# Mutations in a minibinder against an Alcanivorax STAS/SEC14 domain-containing protein

Target, a STAS/SEC14 domain-containing protein from Alcanivorax: MLTLIPFDDSRVVGVRISGKITRPEFDSMVKELEDVLTRHDKVRVYVELESFGGVALDTLLEDLKFGVRHWRDVERKVVVSDADWVRRLGSLSSRLFSSIQVKVFERDQEQEAKAWICEE

Starting binder: MREAARRMIESLEREVERQGIPDAMALRIFQVAREIARIPAAPSGSPADREIARLYIEGIEKRIRAAERRLQ

Computed backbone of the complex, before any changes:
């Protein structure tokens, strides 16, 4: 299940993920990101992984493909999760696309993550 | 199932080509894709999820080898 998290900053698309994400839910998130890019040069992405029942493998690869397509268009991405595989992928992703600032915060650092994604 | 994995890998490959990404960076993108495919399936005990992961890894490794050959 994927739900939107509202942000006052119009550059930010926030999502909360609980359990499995369907392909239509992922596609809807991508459309929100692309809609922001019709109004702004850059988009910022905030993701909370609240509980993890598994993210479909093809959903993660679609996220990688989105990064390949839009690496010039995403300036910041934050993921809030305690999962080790998320931290590992964050480290790999930040080395892959130097134009994107990627940070992973633990679940008890949610407020720090929200502050950082909205910084100038 | 096998077809879905192939289509996803080919779609990623086409996007890498469309963006004009150099071979060295393409190799790194597919290495990241391989690490994604190595993540354990969330629910324990699903043989179907493990088989899907194996199919993704097999197809991704073909792209890694191809990129390595193009580099030298």
């Amino acid at each position: 299940m994927l739900t939107l998290i509202p942000f006052d900053d119009s550059r930010v698309v926030g999502v909360r993920i609980s359990g499995k994400i369907t392909r239509p839910e992922f596609d809807s998130m991508v459309k929100e990101l692309e809609d922001v890019l019709t109004r702004h040069d850059k988009v910022r992405v905030y993701v909370e992984l609240e509980s993890f029942g598994g993210v479909a493998l093809d959903t993660l690869l679609e996220d990688l493909k989105f990064g390949v397509r839009h690496w010039r268009d995403v300036e910041r991405k934050v993921v809030v999760s305690d999962a080790d595989w998320v931290r590992r992928l964050g480290s790999l992703s930040s080395r892959l696309f130097s134009s994107i600032q990627v940070k992973v915060f633990e679940r008890d650092q949610e407020q720090e993550a929200k502050a950082w994604i909205c910084e100038e | 199932m096998r077809e879905a994995a192939r289509r996803m890998i080919e779609s990623l490959e086409r996007e890498v080509e469309r963006q004009g990404i150099p071979d060295a960076m393409a190799l790194r993108i597919f290495q990241v894709a391989r690490e994604i495919a190595r993540i354990p399936a969330a629910p324990s005990g699903s043989p179907a999820d493990r088989e899907i992961a194996r199919l993704y890894i097999e197809g991704i490794e073909k792209r890694i080898r191809a990129a390595e050959r193009r580099l030298q």

None of these binders has been made or assayed, and all structures and binding effects are computed predictions.

## Round 1: I36T and P40W

In the binder's second helix, Ile36 lies against the target's Leu60, Leu61, Leu64 and Leu89, while Pro40 has no stable contact. With I36T and P40W, predicted affinity is higher, and this design becomes the reference, on which new mutations are made and judged.

Thr36 keeps only Leu60 and Leu89, but Trp40 hydrogen bonds to the backbone of target Val55 and covers Ala56, Leu57 and Leu60. The indole offers both a broad nonpolar face and a donor, which probably explains the gain, although neither mutation is tested alone.

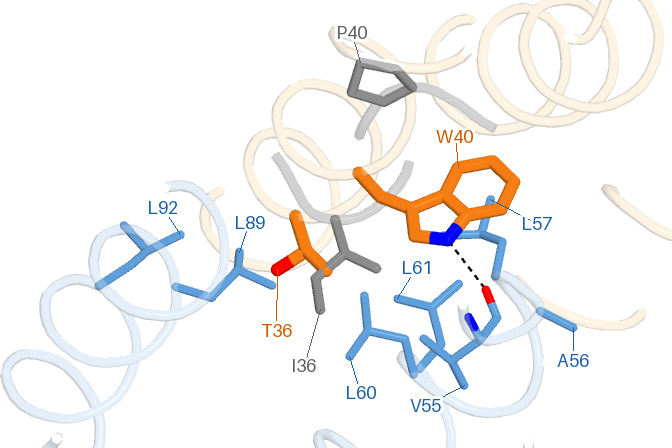
I36T and P40W with target Val55, Ala56, Leu57, Leu60 and Leu89; old side chains are gray, new ones orange and target residues blue. Throughout, dashed lines are the polar contacts of just the one model drawn; only those that persist from model to model count as bonds in the text.

## Round 2: Q19A and I21L

Binder Gln19, in the first helix, touches the target's Val68 and Arg69, and Ile21 in the following loop also meets Val68. Q19A with I21L is predicted to be harmless, and the reference stands. Both new side chains merely graze Val68, suggesting that the original contacts contribute little.

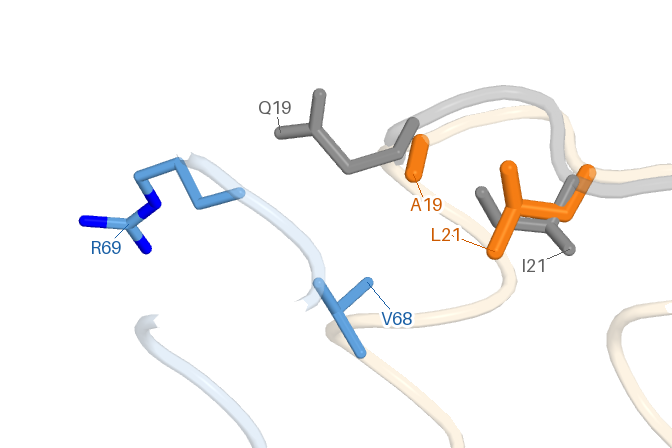
Q19A and I21L with target Val68 and Arg69.

## Round 3: M8Y and T36V

Met8 in the binder's first helix contacts target Leu57, Asp58 and Leu61, and Thr36 contacts Leu60 and Leu89. The design carrying M8Y and T36V comes out far behind in the prediction.

Tyr8 retains only Leu61, now with a backbone hydrogen bond, and Val36 adds Leu61. Binder Val32, Ala37 and Ile39 each lose a contact. Since valine is about the size of threonine, the rigid tyrosine ring is the likelier source of disturbance.

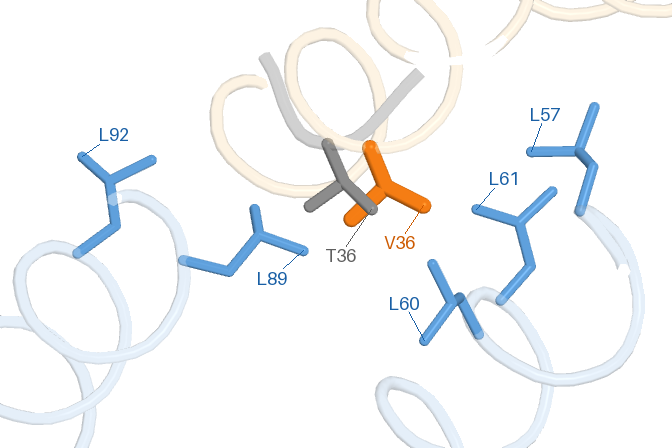
T36V with target Leu60, Leu61 and Leu89.

## Round 4: L12Y and W40Y

Binder Leu12, in the first helix, rests on target Leu64, while Trp40 bonds to the Val55 backbone and covers Ala56, Leu57 and Leu60. After L12Y and W40Y, the modelled interface deteriorates sharply.

Tyr12 adds Val68. Tyr40 touches Phe52, Val55, Leu60 and Trp85 but lacks the hydrogen bond, and binder Met25, Ile29 and Val32 stop packing against target Leu96. The lost bond, the extra bulk at position 12, or both may be responsible.

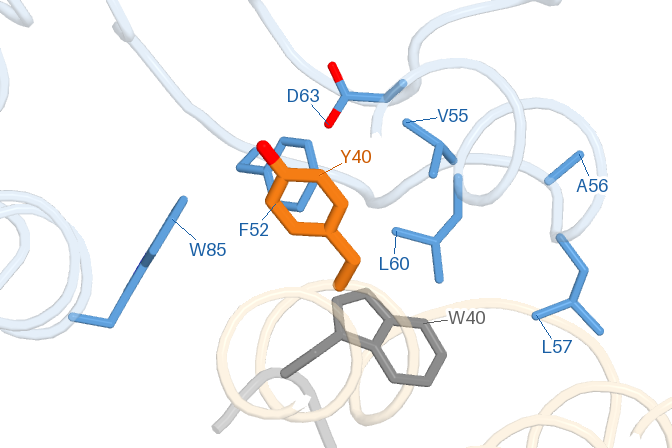
W40Y with target Phe52, Val55, Leu57, Leu60 and Trp85.

## Round 5: I29L and A37M

Along the binder's second helix, Ile29 meets target Val68 and Leu96, and Ala37 meets Leu57. I29L with A37M is predicted to be very harmful. No reliable binding pose emerges, so contacts cannot explain the result. Methionine may overfill the space beside Leu57, or leucine's different branching may fit poorly.

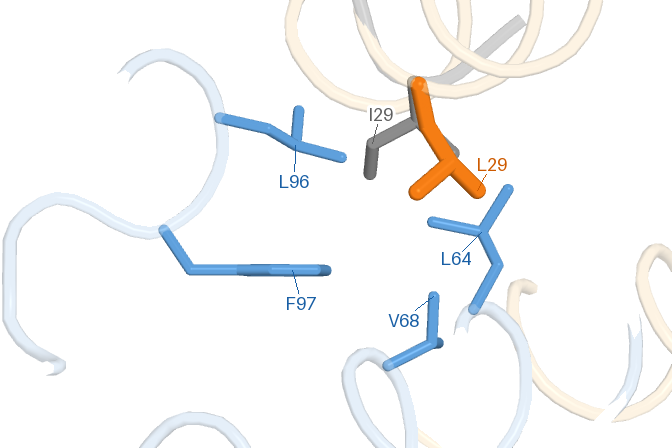
I29L with target Leu64, Val68, Leu96 and Phe97.

## Round 6: Q19H and A53D

Binder Gln19 touches target Val68 and Arg69, and Ala53 in the third helix only brushes Leu57. With Q19H and A53D, the design is expected to be a much weaker binder.

His19 keeps Arg69 alone, binder Glu15 loses its packing against Val68 and Arg69, and Asp53 still only brushes Leu57. A carboxylate beside that leucine may be costly, though histidine could also contribute.

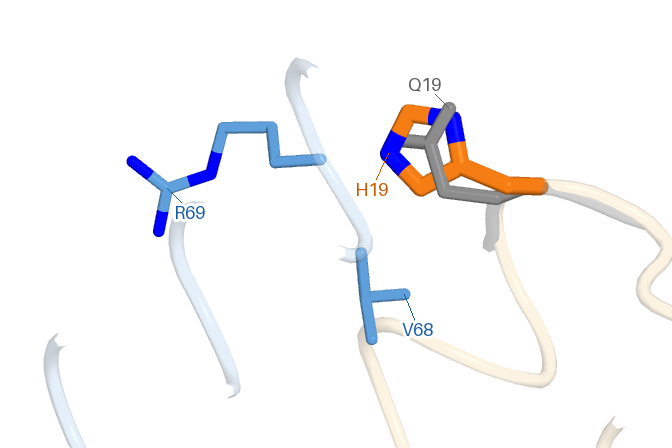
Q19H with target Val68 and Arg69.

## Round 7: S11Y and E35W

Ser11 in the binder's first helix hydrogen bonds to target Lys65, and Glu35 in the second lies against Leu92. Predicted affinity is far lower with S11Y and E35W. The complex cannot be placed with confidence, leaving no contacts to interpret. Either large ring could plausibly keep the binder from seating.

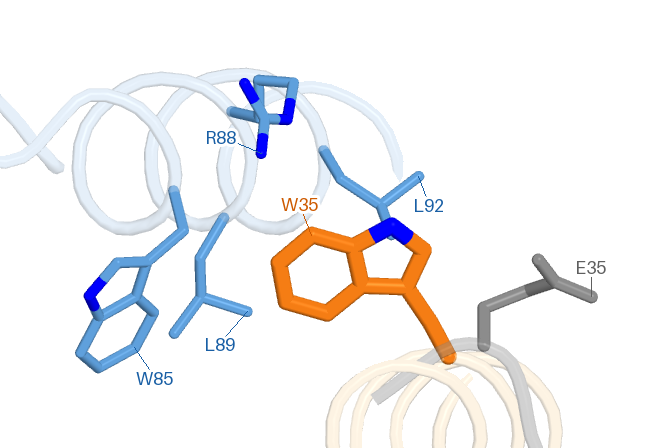
E35W with target Trp85, Arg88, Leu89 and Leu92.

## Round 8: E15D and I39P

Glu15 in the binder's first helix touches target Lys65 and Val68 and forms a salt bridge with Arg69. Ile39 in the second contacts Trp85, Arg88 and Leu89. E15D with I39P leaves the design far behind in the prediction.

Asp15 forms salt bridges with both Lys65 and Arg69, while Pro39 touches Phe52 and Trp85 and gives up Arg88 and Leu89. Proline lacks the amide hydrogen used in helical bonding, so distortion and lost packing probably outweigh the added charge pair.

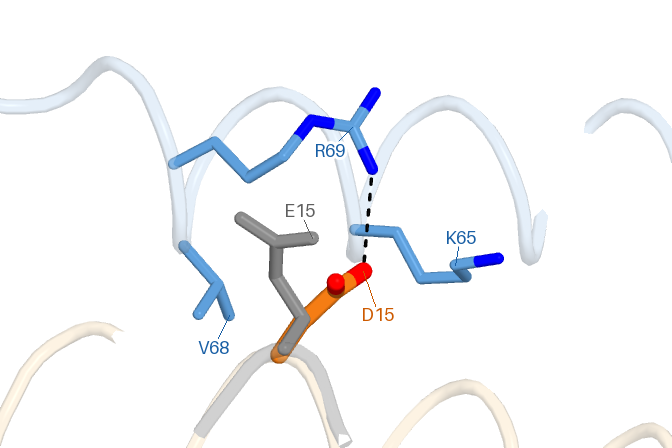
E15D with target Lys65, Val68 and Arg69.

## Round 9: R28F and I29F

Arg28 in the binder's second helix skims target Arg95 and Leu96, and its neighbor Ile29 contacts Val68 and Leu96. The modelled interface deteriorates greatly with R28F and I29F.

The binder moves to a different pose, with Phe28 against Leu89, Ser93 and Phe97, and Phe29 against Gly67, Val68 and Trp71. Contacts with Asp58, Arg69 and Leu96 are lost. The two rings apparently find room only by displacing the binder.

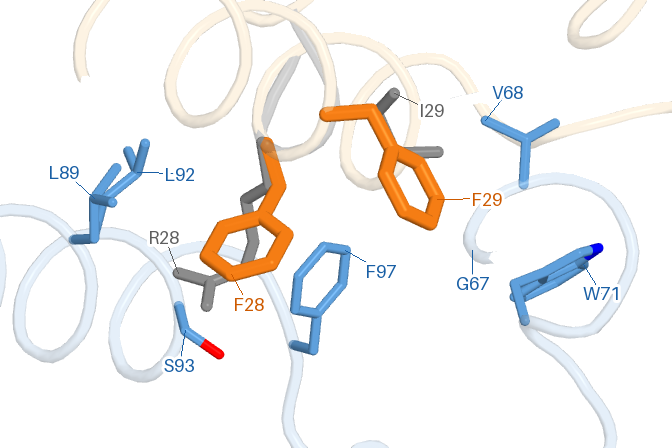
R28F and I29F, with the old binder laid onto the new pose, beside target Val68, Trp71, Leu89 and Phe97.

## Round 10: Q19E and P43A

Binder Gln19 contacts target Val68 and Arg69, while Pro43 in the second helix has no consistent partner. Q19E with P43A is predicted to be helpful, and both mutations pass into the new reference.

Glu19 keeps the same neighbors, and Ala43 now touches target Trp85. Alanine may steady the helix while adding a small nonpolar contact. Glutamate may suit the positive charge of Arg69, although no salt bridge appears. The two contributions cannot be separated.

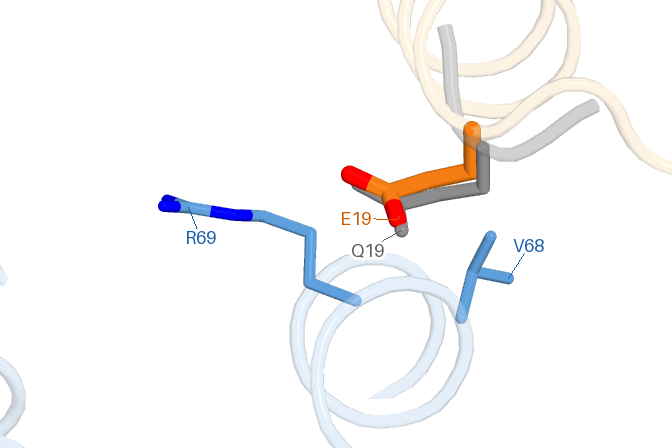
Q19E with target Val68 and Arg69.

## Round 11: S11Q and I29E

Binder Ser11 hydrogen bonds to target Lys65, and Ile29 sits against Val68 and Leu96. S11Q with I29E gives what is expected to be a far weaker binder, with no dependable pose to inspect. Burying a charge between nonpolar side chains is a likely cause. However, both replacements of Ser11 accompany a lost pose, so that position may also need to stay small.

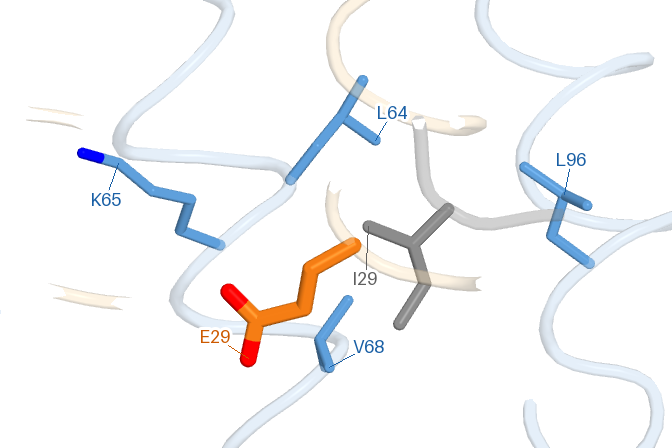
I29E with target Leu64, Val68 and Leu96.

## Round 12: E15N and M25R

Binder Glu15 pairs with target Arg69 and touches Lys65 and Val68, while Met25 in the second helix contacts Leu96 and Phe97. With E15N and M25R, predicted affinity is essentially unchanged, and the reference is kept.

Asn15 retains Lys65 and Val68 but loses the salt bridge. Arg25 trades its packing for a hydrogen bond to the Leu96 backbone. Either that bond compensates or the lost contacts matter little.

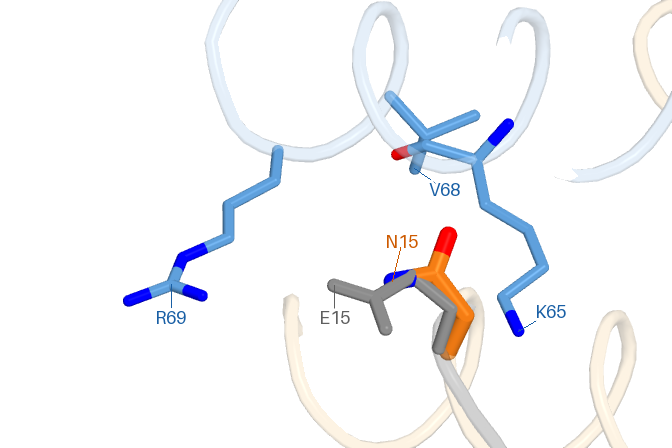
E15N with target Lys65, Val68 and Arg69.

## Round 13: M8K and L12M

Binder Met8 touches target Leu57, Asp58 and Leu61, and Leu12 touches Leu64. The M8K and L12M design comes out level in the prediction and is not carried forward.

Lys8 keeps Leu61 and forms salt bridges with Asp58 and Glu62, but sits near the like charge of Lys65. Met12 contacts Leu64 and Lys65. Flexible chains seem to fit these positions more readily than the tyrosines of rounds 3 and 4.

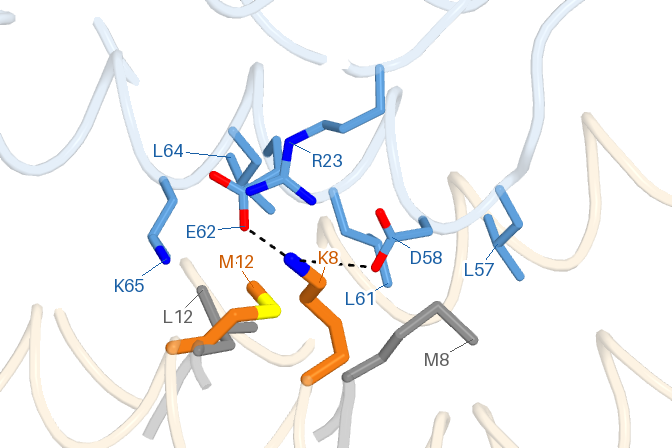
M8K and L12M with target Asp58, Leu61, Glu62, Leu64 and Lys65.

## Round 14: A43I and A53R

Binder Ala43 rests on target Trp85, and Ala53 is in marginal contact with Leu57. A43I with A53R is predicted to be strongly harmful.

Ile43 adds Phe52 and Arg53 presses against Leu57, while binder Met25 loses Leu96. These contacts do not clearly explain the drop. Crowding is possible at either site, and both charged replacements of Ala53 occur in much poorer designs.

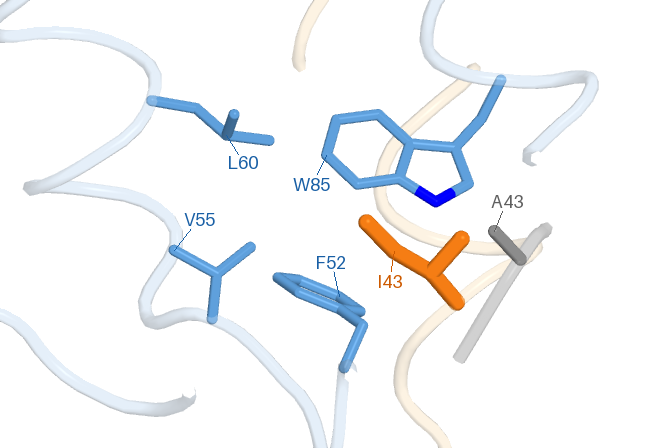
A43I with target Phe52 and Trp85.

## Round 15: E15K and I29V

Binder Glu15 forms its salt bridge with target Arg69, and Ile29 contacts Val68 and Leu96. After E15K and I29V, the modelled interface neither improves nor deteriorates, so the reference remains.

Lys15 places a positive charge near Arg69, but binder Glu19 takes over the salt bridge. Val29 keeps both contacts and adds Leu64. Unlike leucine, phenylalanine and glutamate, valine shares isoleucine's beta-branched shape, which may be why it fits.

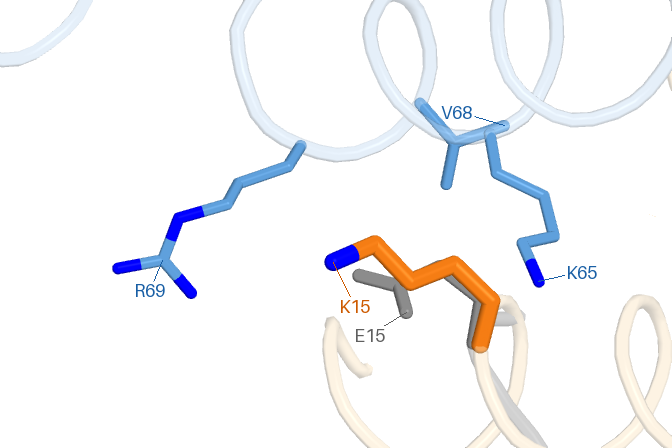
E15K with target Lys65, Val68 and Arg69.

## Round 16: P22S and A37V

Pro22, in a binder loop, has no lasting target contact, and Ala37 touches target Leu57. P22S with A37V is predicted to be harmless but brings no gain and is set aside. Ser22 likewise stays clear of the target, and Val37 keeps Leu57. Some contacts rearrange along the first helix, but position 37 appears to have room for a slightly larger side chain.

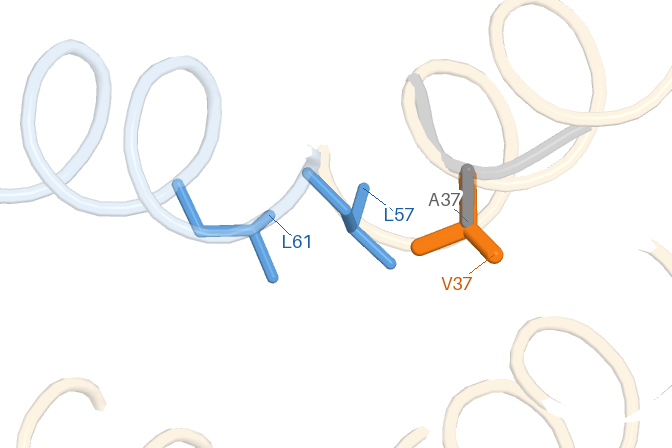
A37V with target Leu57 and Leu61.

## Round 17: E19R and I39A

Binder Glu19 lies against target Val68 and Arg69, and Ile39 against Trp85, Arg88 and Leu89. Predicted affinity is lower with E19R and I39A.

Arg19 keeps its neighbors but approaches the like charge of target Arg72, and Ala39 reaches only Trp85. Repulsion and reduced nonpolar contact could each contribute. As in round 8, losing Arg88 and Leu89 at position 39 accompanies a decline.

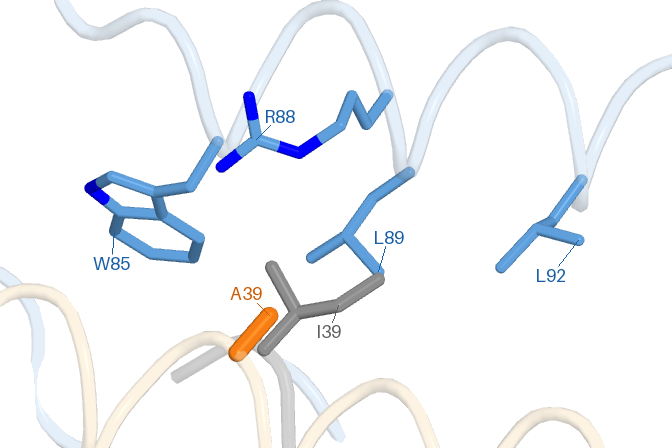
I39A with target Trp85, Arg88 and Leu89.

## Round 18: E35P and A43L

Binder Glu35 contacts target Leu92, and Ala43 contacts Trp85. With E35P and A43L, the design falls far behind in the prediction.

The pose changes, with Pro35 against Leu89 and Leu92 and Leu43 against Phe52 instead of Trp85. Binder Met25 and Ile29 both lose Leu96. A proline within the main contact helix probably distorts it, and leucine may crowd position 43, as isoleucine may in round 14.

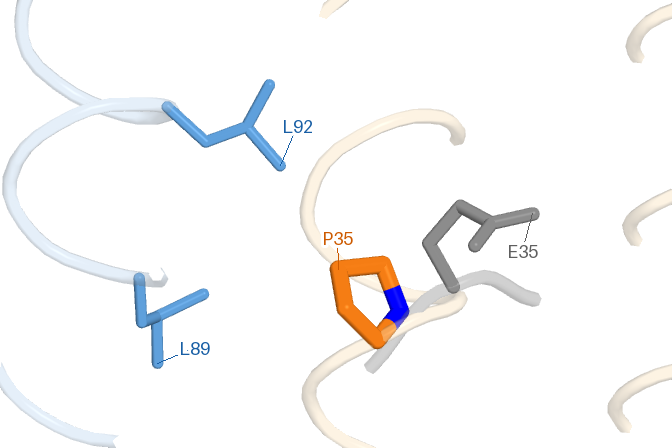
E35P with target Leu89 and Leu92.

## Round 19: E15G and A33S

Binder Glu15 touches target Lys65 and Val68 and pairs with Arg69, while Ala33 in the second helix grazes Leu61 and Leu64. With E15G and A33S, the design is expected to bind about as well as the reference, which is retained.

Gly15 has only a faint contact with Val68, and Ser33 sits much as alanine does. Together with the asparagine and lysine variants, this suggests that the Glu15 salt bridge is dispensable.

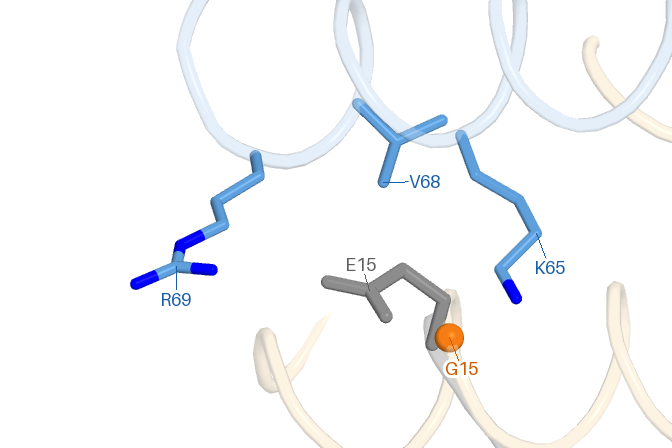
E15G with target Lys65, Val68 and Arg69.

## The best design

The round 10 design, carrying Q19E, I36T, P40W and P43A, is the best overall. Its interface is modelled with confidence, and it is expected to be a stronger binder than the starting design.

Final binder: MREAARRMIESLEREVEREGIPDAMALRIFQVARETARIWAAASGSPADREIARLYIEGIEKRIRAAERRLQ

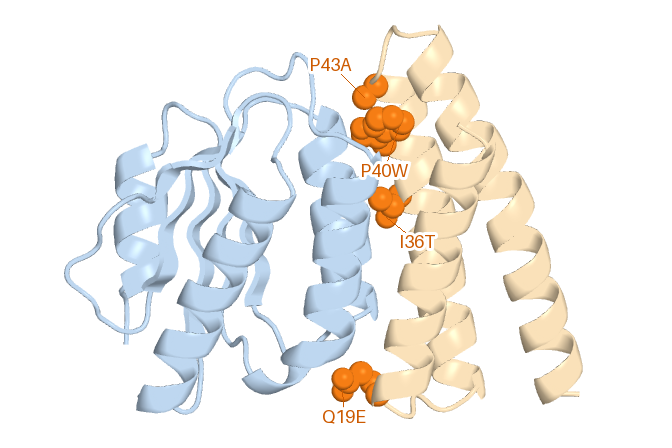
The whole final complex, with the target pale blue, the binder pale orange and side chains that differ from the start as orange spheres.

## What the predictions favor

The predictions favor a binder whose second helix covers the target's leucine-rich surface with closely fitted side chains. Because mutations come in pairs, each preference is an inference. Binder position 40 favors tryptophan, which covers target Leu57 and Leu60 and bonds to the Val55 backbone. Position 39 favors isoleucine against Trp85 and Leu89, and position 29 a beta-branched nonpolar residue against Val68 and Leu96. Val32 and Thr36 complete this face, with Tyr56 from the third helix against target Leu57 and Leu61.

Small residues suit binder positions 11, 37, 43 and 53, while flexible chains suit 8 and 12. Glutamate at 19 fits the basic region around target Arg69, and position 15 accepts varied chemistry.

The changes to avoid are aromatic rings at binder positions 8, 11, 12, 28, 29 and 35, proline at 35 or 39, charge at 29 or 53, and bulk at 43. Extra contacts or salt bridges bring no predicted benefit when the fit along the second helix suffers.